Successive changes to an antibody Fv against a bacterial GIY-YIG domain

The target is a GIY-YIG domain-containing protein from Bacteria, a fold best known from enzymes that cut DNA. The binder is an antibody Fv, a heavy and a light variable domain, each numbered sequentially along its own chain.

Target sequence: MNKKSIQLDWKGYFEYTDGNVQKYAPTKAGVYKIGIKQKDEKLAVRYVGQANDLDRRLKEHLDLDNEPNECLVERLRKYHAEFSFAEVSTQSDRDGAEKALYDFYKPACNDADTIPNGPDIEINPR

Starting binder, heavy then light chain: VH: EVQLVQSGAEVKKPGASVKVSCKASGYTFTHHFMHWVRQAPGQGLEWMGRISSSSGETNYAQKFQGRVTMTRDTSISTAYMELSRLRSDDTAVYYCARGILNYWGQGTLVTVSS VL: QSVLTQPPSVSEAPRQRVTISCSGSSSNIGKSQVHWYQQLPGKAPKLLIYYDSRRFAGVSDRFSGSKSGTSASLAISGLQSEDEADYYCAAVDRSLREVVFGGGTKLTVL

Predicted complex (target, then binder):
């Protein structure tokens, strides 16, 4: 039985601002990563997600007074953040990709209980 | 297993205050907002506000601004909601709920009777 | 007066399909993700659907959610007597800066 493999076309990382989201993130469906700059200047992926509209979803996270993820609010207020995304057109592939990203990065700000039950697929996480 | 365990039922007179506790277990307490939601008998759900478990920063629904105080004690993973100047229409079940309201406490009945 | 509008009640026969609507505005459903909750009599609400259409852990695939514009819908197929409950939609209203609920819908299975 062959495990489905998807080669994602990652864009970014870009500094995580409303302007850069508007400039780079399409109104297309996909998956995304939010990285937080560490003291050694490396990015650590702290949140992974998916959206039907990447531009809208990434802007929604920046509305911190309304952002439901406390860990993400705390990081985005305090630290330099960057985002990266890849277009993924089908819901099934997005569910599988988000699950695979979660398993690979174990991001501190993701709630394991809200990760989708997606197909078991292989992806390039970076 | 995520659990939110609330303090027991309370009976209060108009003009008093009530403080309900919500003890969390089974997750990293400081990673998730704690929300408070109430439900009057036979009525729907009403959001009262939320508190950041890590910073203590609060966001209250406008209806309750000035009467509600939300606090937490991270050393015992417990959130609190205090409602002051109680009146009979504050009679309700008060719930704590975590994050995207994906886990709920069992509810605390507060009865305000004159 | 809930910010989100739901029908007060719906009913349908066993094994049939029912939908529950949730109508909002551009400041809530139009800009925020919708969640759905089931509340059995005397119990706390339980999350069914989050992020518009995802089923929470342990939720039967008979439940599904969708969103279009400023409206959302919860669908329940293969209705069973244990589905009798109150159902609430919820979203963040970005103008009020609050979580807002629908008024709730009481589902009766014939």
């Amino acid at each position: 039985m062959n495990k489905k493999s998807i080669q994602l076309d990652w864009k970014g990382y870009f500094e995580y601002t409303d302007g850069n989201v508007q400039k780079y993130a399409p109104t297309k469906a996909g998956v995304y990563k939010i990285g937080i700059k560490q003291k050694d200047e490396k990015l650590a992926v702290r949140y992974v997600g998916q959206a039907n509209d990447l531009d809208r979803r990434l802007k929604e996270h920046l509305d911190l007074d309304n952002e439901p993820n406390e860990c993400l609010v705390e990081r985005l207020r305090k630290y330099h953040a960057e985002f990266s995304f890849a277009e993924v057109s089908t819901q099934s592939d997005r569910d599988g990709a988000e699950k695979a990203l979660y398993d690979f990065y174990k991001p501190a700000c993701n709630d394991a209980d809200t990760i989708p039950n997606g197909p078991d697929i292989e992806i390039n996480p970076r | 297993e995520v659990q939110l365990v609330q303090s027991g039922a309370e009976v209060k007179k108009p003009g008093a205050s009530v403080k309900v506790s919500c003890k969390a277990s089974g997750y990293t307490f400081t990673h998730h907002f704690m929300h408070w939601v109430r439900q009057a008998p036979g009525q729907g759900l009403e959001w009262m506000g939320r508190i950041s478990s890590s910073s203590g920063e609060t966001n209250y629904a406008q209806k309750f601004q000035g009467r509600v105080t939300m606090t937490r004690d991270t050393s015992i993973s417990t959130a609190y909601m205090e409602l002051s100047r109680l009146r009979s229409d504050d009679t309700a079940v008060y719930y704590c709920a975590r994050g995207i309201l994906n886990y709920w406490g069992q509810g605390t009945l507060v009865t305000v009777s004159s | 007066q809930s910010v989100l509008t739901q029908p007060p009640s719906v009913s349908e026969a066993p094994r049939q399909r029912v939908t529950i609507s949730c109508s909002g505005s551009s400041s809530n459903i139009g800009k925020s993700q919708v969640h759905w909750y089931q509340q059995l009599p005397g119990k706390a609400p339980k999350l069914l659907i989050y992020y518009d259409s995802r089923r929470f852990a342990g939720v039967s695939d008979r439940f599904s959610g969708s969103k279009s514009g400023t409206s959302a819908s919860l669908a329940i197929s293969g209705l069973q007597s244990e589905d009798e409950a109150d159902y609430y939609c919820a979203a963040v209203d970005r103008s009020l800066r609050e979580v807002v609920f629908g008024g709730g819908t009481k589902l009766t299975v014939l």

Every structure and every binding outcome below is computed, not measured, and should be read as a prediction.

The site on the target is mostly polar and rich in acidic residues. Its centre is the loop from D63 to N69, which runs into a helix carrying E70, C71, V73, E74 and R77. To one side lies the loop containing D111, D113 and T114; to the other are R56, R57 and E60. Q50, Q91 and E98 complete the surface. In the starting model, the heavy chain covers the central loop and helix: F33 packs against P68, N69, E70 and V73, the R50 side chain hydrogen-bonds to the backbone of D65 and E67, and R98 forms a salt bridge with D111. In the light chain, R94 and R97 pair with D63 and D65, Y50 holds T114, and R54 pairs with E98.

It is H31N + S52G in the heavy chain that is being evaluated, and the resulting candidate is predicted to be a tighter binder than the starting design. H31, in CDR-H1, shares a backbone hydrogen bond with target C71, and S52, in CDR-H2, bonds to E70. N31 and G52 keep only slight contacts there, while neighbouring H32 gains a backbone bond to E70. These contacts do not explain the gain, and the two changes cannot be separated. Both are carried forward.

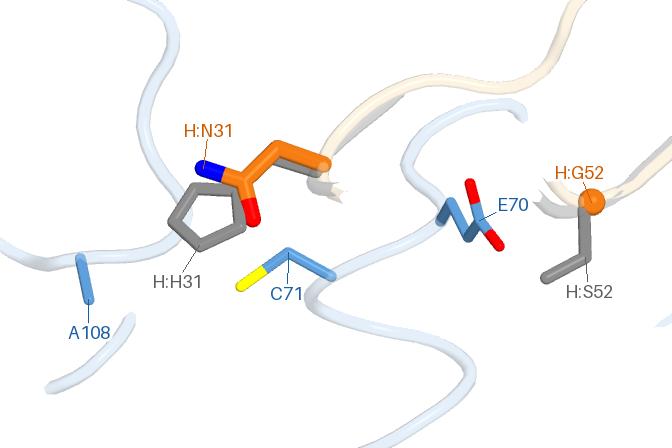
Close-up of heavy H31N and S52G, old side chains gray and new ones orange, with target residues E70, C71 and A108 in blue. In every panel, a dashed line is a polar contact in that particular model; the text counts only contacts that most of the models share.

Here is the call for light S53N: predicted binding is flat. S53 lies in CDR-L2 and has no steady contact with the target; N53 only grazes Q91. A larger polar side chain probably gains little from so light a touch. The best design so far keeps S53.

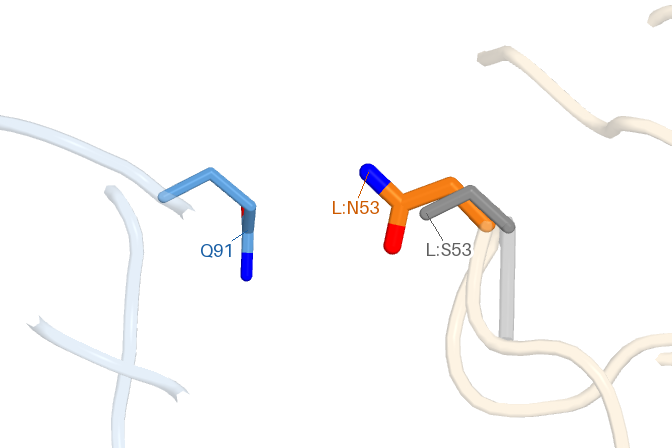
Close-up of light S53N with target residue Q91.

From what the model says, heavy H32K likely has no effect on binding. H32, in CDR-H1, packs against D111 and makes a backbone bond to E70. K32 keeps the backbone bond but loses the packing, and no salt bridge to D111 appears despite the opposite charges. Nearby, F33 loses its backbone bond to E70 while S53 gains a side-chain bond to it, so small gains and losses may cancel. H32 stays.

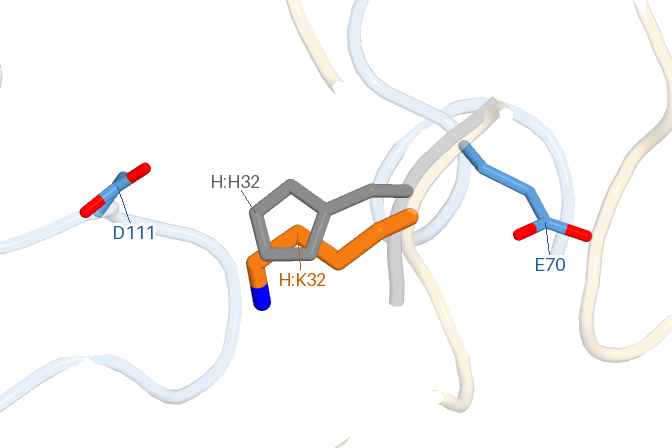
Close-up of heavy H32K with target residues E70 and D111.

Following light R94F, predicted binding to the target is reduced. R94, in CDR-L3, forms a salt bridge with D63 and packs on E60 and N66, though it also sits near the like-charged R57. F94 packs on E60, D63 and N66 but cannot pair with the acid. The lost charge pairing is the likely reason. R94 is retained.

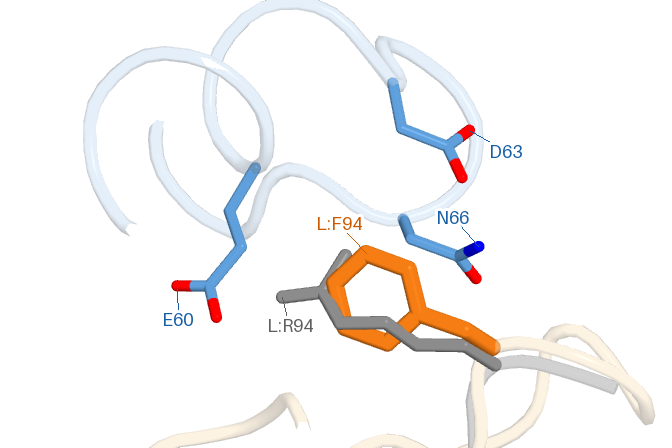
Close-up of light R94F with target residues E60, D63 and N66.

It is Y50W + R94D + R97H, all in the light chain, that is being evaluated, and the resulting candidate is predicted to be a looser binder than the best design so far. Y50 is a framework residue beside CDR-L2; its contacts with T114 vanish in W50. D94 loses the salt bridge to D63 and lies near D65, acid facing acid, while H97 only brushes D65, where R97 made a salt bridge. The binder also shifts on the target. Lost positive charge beside an acidic loop is a plausible cause, but the three changes are not separated, and none is kept.

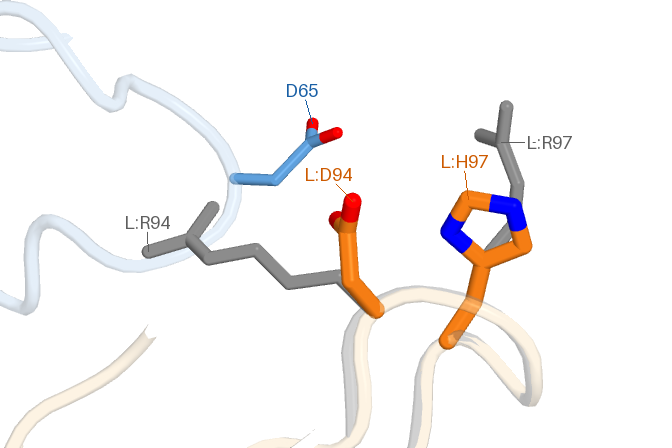
Close-up of light R94D and R97H, the old binder laid onto the new pose, with target residue D65.

Here is the call for light R54Y: predicted binding is up. In CDR-L2, R54 pairs with E98, bonds to the backbone of T114 and packs on Q50 and P116. Y54 gives up the salt bridge but hydrogen-bonds to Q50, Q91 and D95 and packs on D95 and P116. An aromatic side chain with a polar hydroxyl may suit this mixed surface better. Y54 joins the best design so far.

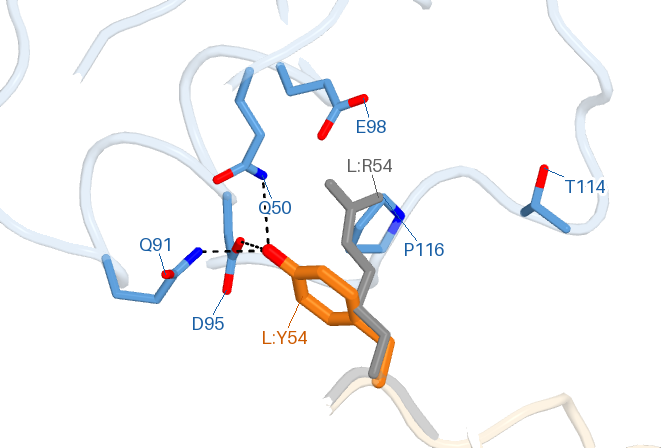
Close-up of light R54Y with target residues Q50, Q91, D95, E98, T114 and P116.

From what the model says, light Y54Q + R97S likely diminishes binding. Q54 makes only slight contact with Q50, Q91, D95 and P116, where Y54 bonded and packed. S97 loses the salt bridge to D65 and merely grazes N66. New contacts from heavy I100 and from light Q33 and Y50 do not make up for this in the prediction. Losing both the aromatic ring and a positive charge may explain the drop, but the shares are unknown. Y54 and R97 remain.

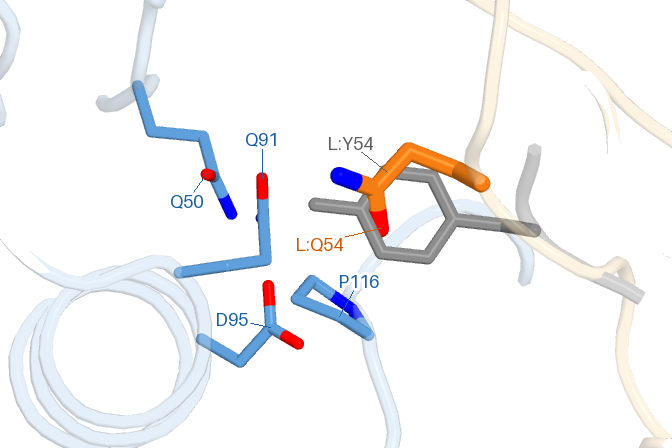
Close-up of light Y54Q with target residues Q50, Q91, D95 and P116.

Following light K31S, predicted binding to the target is unaltered. K31, in CDR-L1, makes only marginal contact with E60, and so does S31. Elsewhere, heavy N31 gains a backbone bond with C71 and heavy Y103 loses its packing on D113. With so little contact at stake, the side chain probably matters little here. K31 stays.

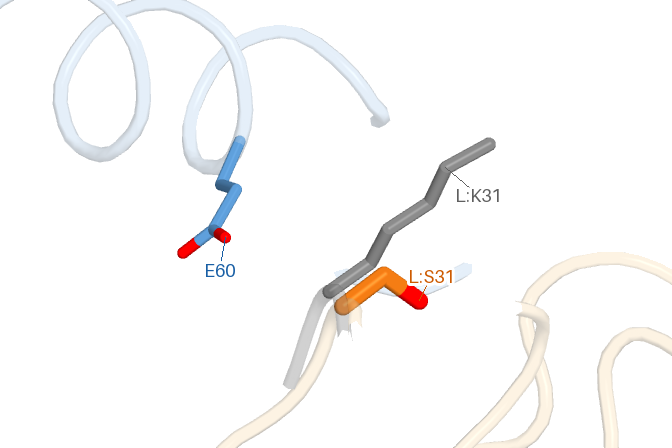
Close-up of light K31S with target residue E60.

It is heavy G52S + light Y54Q that is being evaluated, and the resulting candidate is predicted to be a far looser binder than the best design so far. S52 regains a hydrogen bond to E70, but S54 and S55 in the same loop lose bonds to E74 and E70. Q54 keeps a bond to D95 and loses the rest of what Y54 made. The lost contacts fit the direction of the result, though not which change is to blame. Both are dropped.

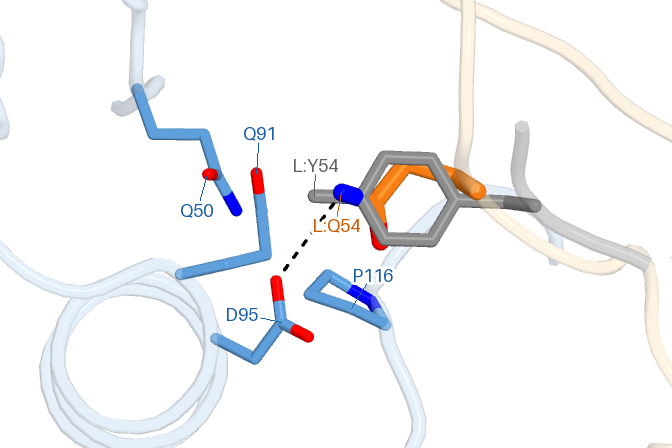
Close-up of light Y54Q with target residues Q50, Q91, D95 and P116.

Here is the call for Q33S + S53N + Y54Q, all in the light chain: predicted binding is up. In CDR-L1, Q33 only grazes R57, whereas S33 bonds to R56 and E60. N53 now bonds to Q91. Q54 gives up the bonds of Y54 and packs on Q50. R94 loses its contacts with E60 and N66, while heavy N31 gains backbone bonds with E70 and C71. Small polar side chains may fit this polar patch well together, but no single change can take the credit. All three are carried forward.

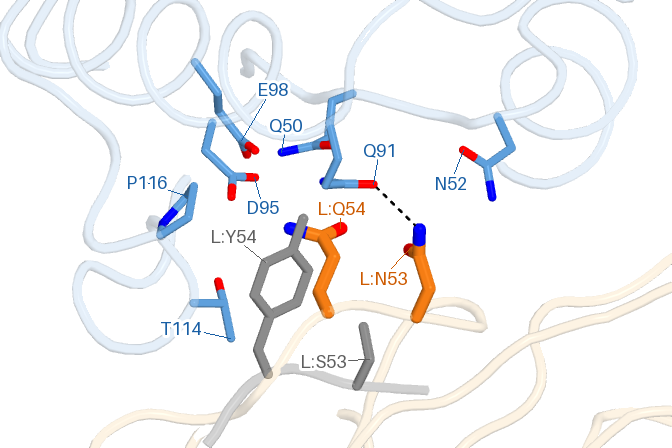
Close-up of light S53N and Y54Q with target residues Q50, N52, Q91, D95, E98, T114 and P116.

From what the model says, heavy N31V + G52H likely diminishes binding by a large margin. V31 loses the backbone bonds that N31 shares with E70 and C71 and has no steady contact. H52 only grazes D65, and F33 loses packing on N69 and V73. A nonpolar side chain at 31 and a bulky one at 52 may both disturb this close-fitting region, though the pair cannot be untangled. N31 and G52 stay.

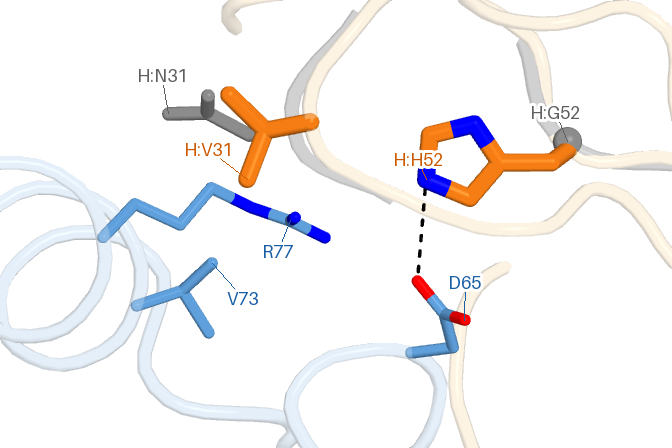
Close-up of heavy N31V and G52H, the old binder laid onto the new pose, with target residues D65, V73 and R77.

Following heavy S55D, predicted binding to the target is greatly reduced. S55, in CDR-H2, bonds to E70 through both backbone and side chain. D55 has no steady contact, the binder shifts, and the backbone bonds of N31 and the salt bridge between E57 and R77 are lost. Repulsion between a new acid and E70 is the likely cause. S55 is kept.

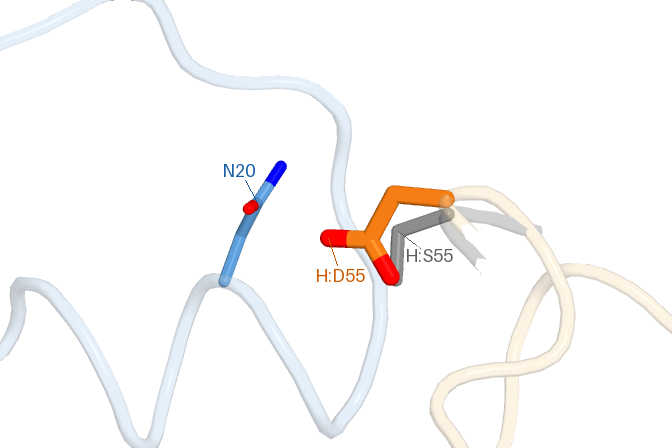
Close-up of heavy S55D, the old binder laid onto the new pose, with target residue N20.

It is heavy N31K + light V92L that is being evaluated, and the resulting candidate is predicted to be a far looser binder than the best design so far. The K31 side chain bonds to the backbone of A108, but the backbone bonds with E70 and C71 disappear. In CDR-L3, L92 packs on N66 just as V92 does. The contacts therefore point towards position 31, where a long side chain may fit poorly, without proving it. Neither change is kept.

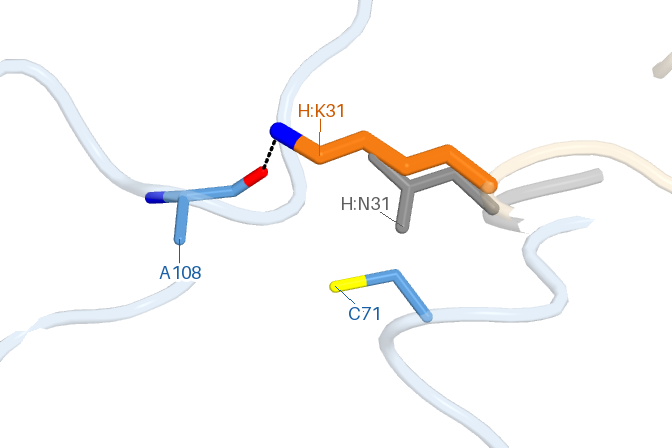
Close-up of heavy N31K with target residues C71 and A108.

Here is the call for light Y50N: predicted binding is sharply down. Y50 packs on T114 and bonds to its backbone; N50 does neither. Heavy R98 and N102 also lose their contacts with D111, only partly replaced by new ones from T28 and H32. The shorter side chain, with no aromatic ring, probably cannot fill the space. Y50 stays.

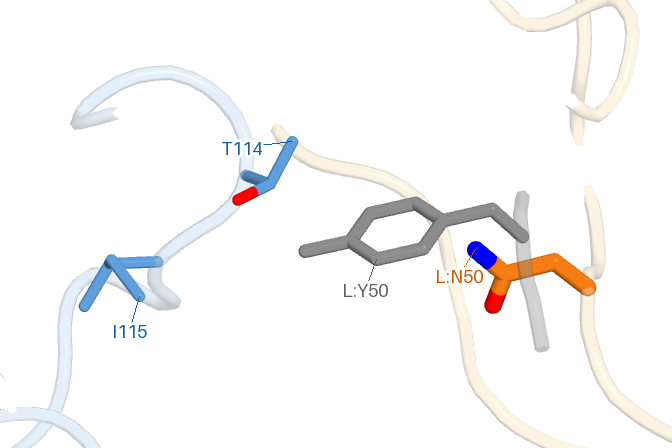
Close-up of light Y50N with target residues T114 and I115.

From what the model says, heavy E57G likely has no effect on binding. E57, in CDR-H2, forms a salt bridge with R77, which G57 cannot make, and S55 loses its side-chain bond to E70. That this costs nothing in the prediction suggests the salt bridge adds little here. E57 is retained.

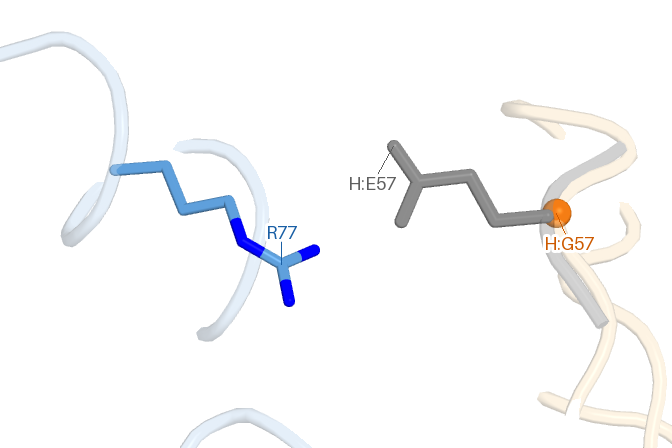
Close-up of heavy E57G with target residue R77.

The overall best is therefore the candidate carrying heavy H31N + S52G and light Q33S + S53N + R54Q, predicted to bind far more tightly than the starting design.

Final binder, heavy then light chain: VH: EVQLVQSGAEVKKPGASVKVSCKASGYTFTNHFMHWVRQAPGQGLEWMGRIGSSSGETNYAQKFQGRVTMTRDTSISTAYMELSRLRSDDTAVYYCARGILNYWGQGTLVTVSS VL: QSVLTQPPSVSEAPRQRVTISCSGSSSNIGKSSVHWYQQLPGKAPKLLIYYDNQRFAGVSDRFSGSKSGTSASLAISGLQSEDEADYYCAAVDRSLREVVFGGGTKLTVL

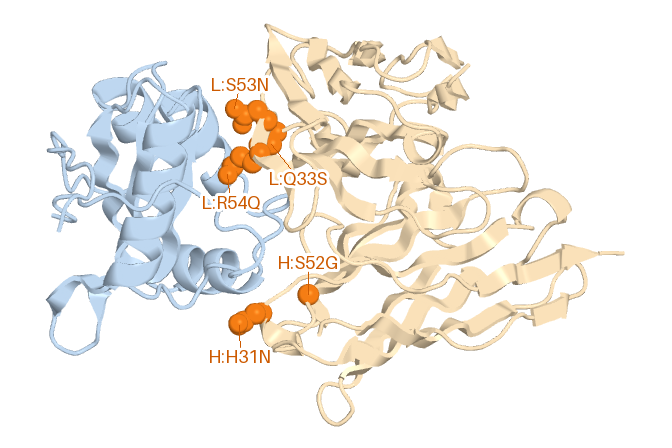
The whole final complex, target pale blue and binder pale orange, with the side chains that differ from the start as orange spheres.

Taken together, the predictions favor a binder that meets this acidic surface with well-placed positive charge and small polar groups. In the light chain, arginine at 94 is the better-supported case, since phenylalanine alone weakens predicted binding there; arginine at 97 looks useful opposite D65, but its replacements were only tried alongside other changes. Y50 should stay aromatic and able to hydrogen-bond to T114: asparagine alone is very costly, while tryptophan was tested only in company. In the heavy chain, S55 should stay small and uncharged beside E70, and an added acid is to be avoided. Asparagine at 31 and glycine at 52 are favored as a pair, and valine or lysine at 31 appears only in candidates that fare much worse. Light position 54 depends on its surroundings: tyrosine improves on arginine, yet glutamine is favored only together with S33 and N53. Heavy 32 and 57 and light 31 tolerate the changes tried, so they offer room for variation rather than obvious gains. F33, R50 and R98 of the heavy chain carry much of the modelled contact but were never changed, so their importance is inferred from the structure alone.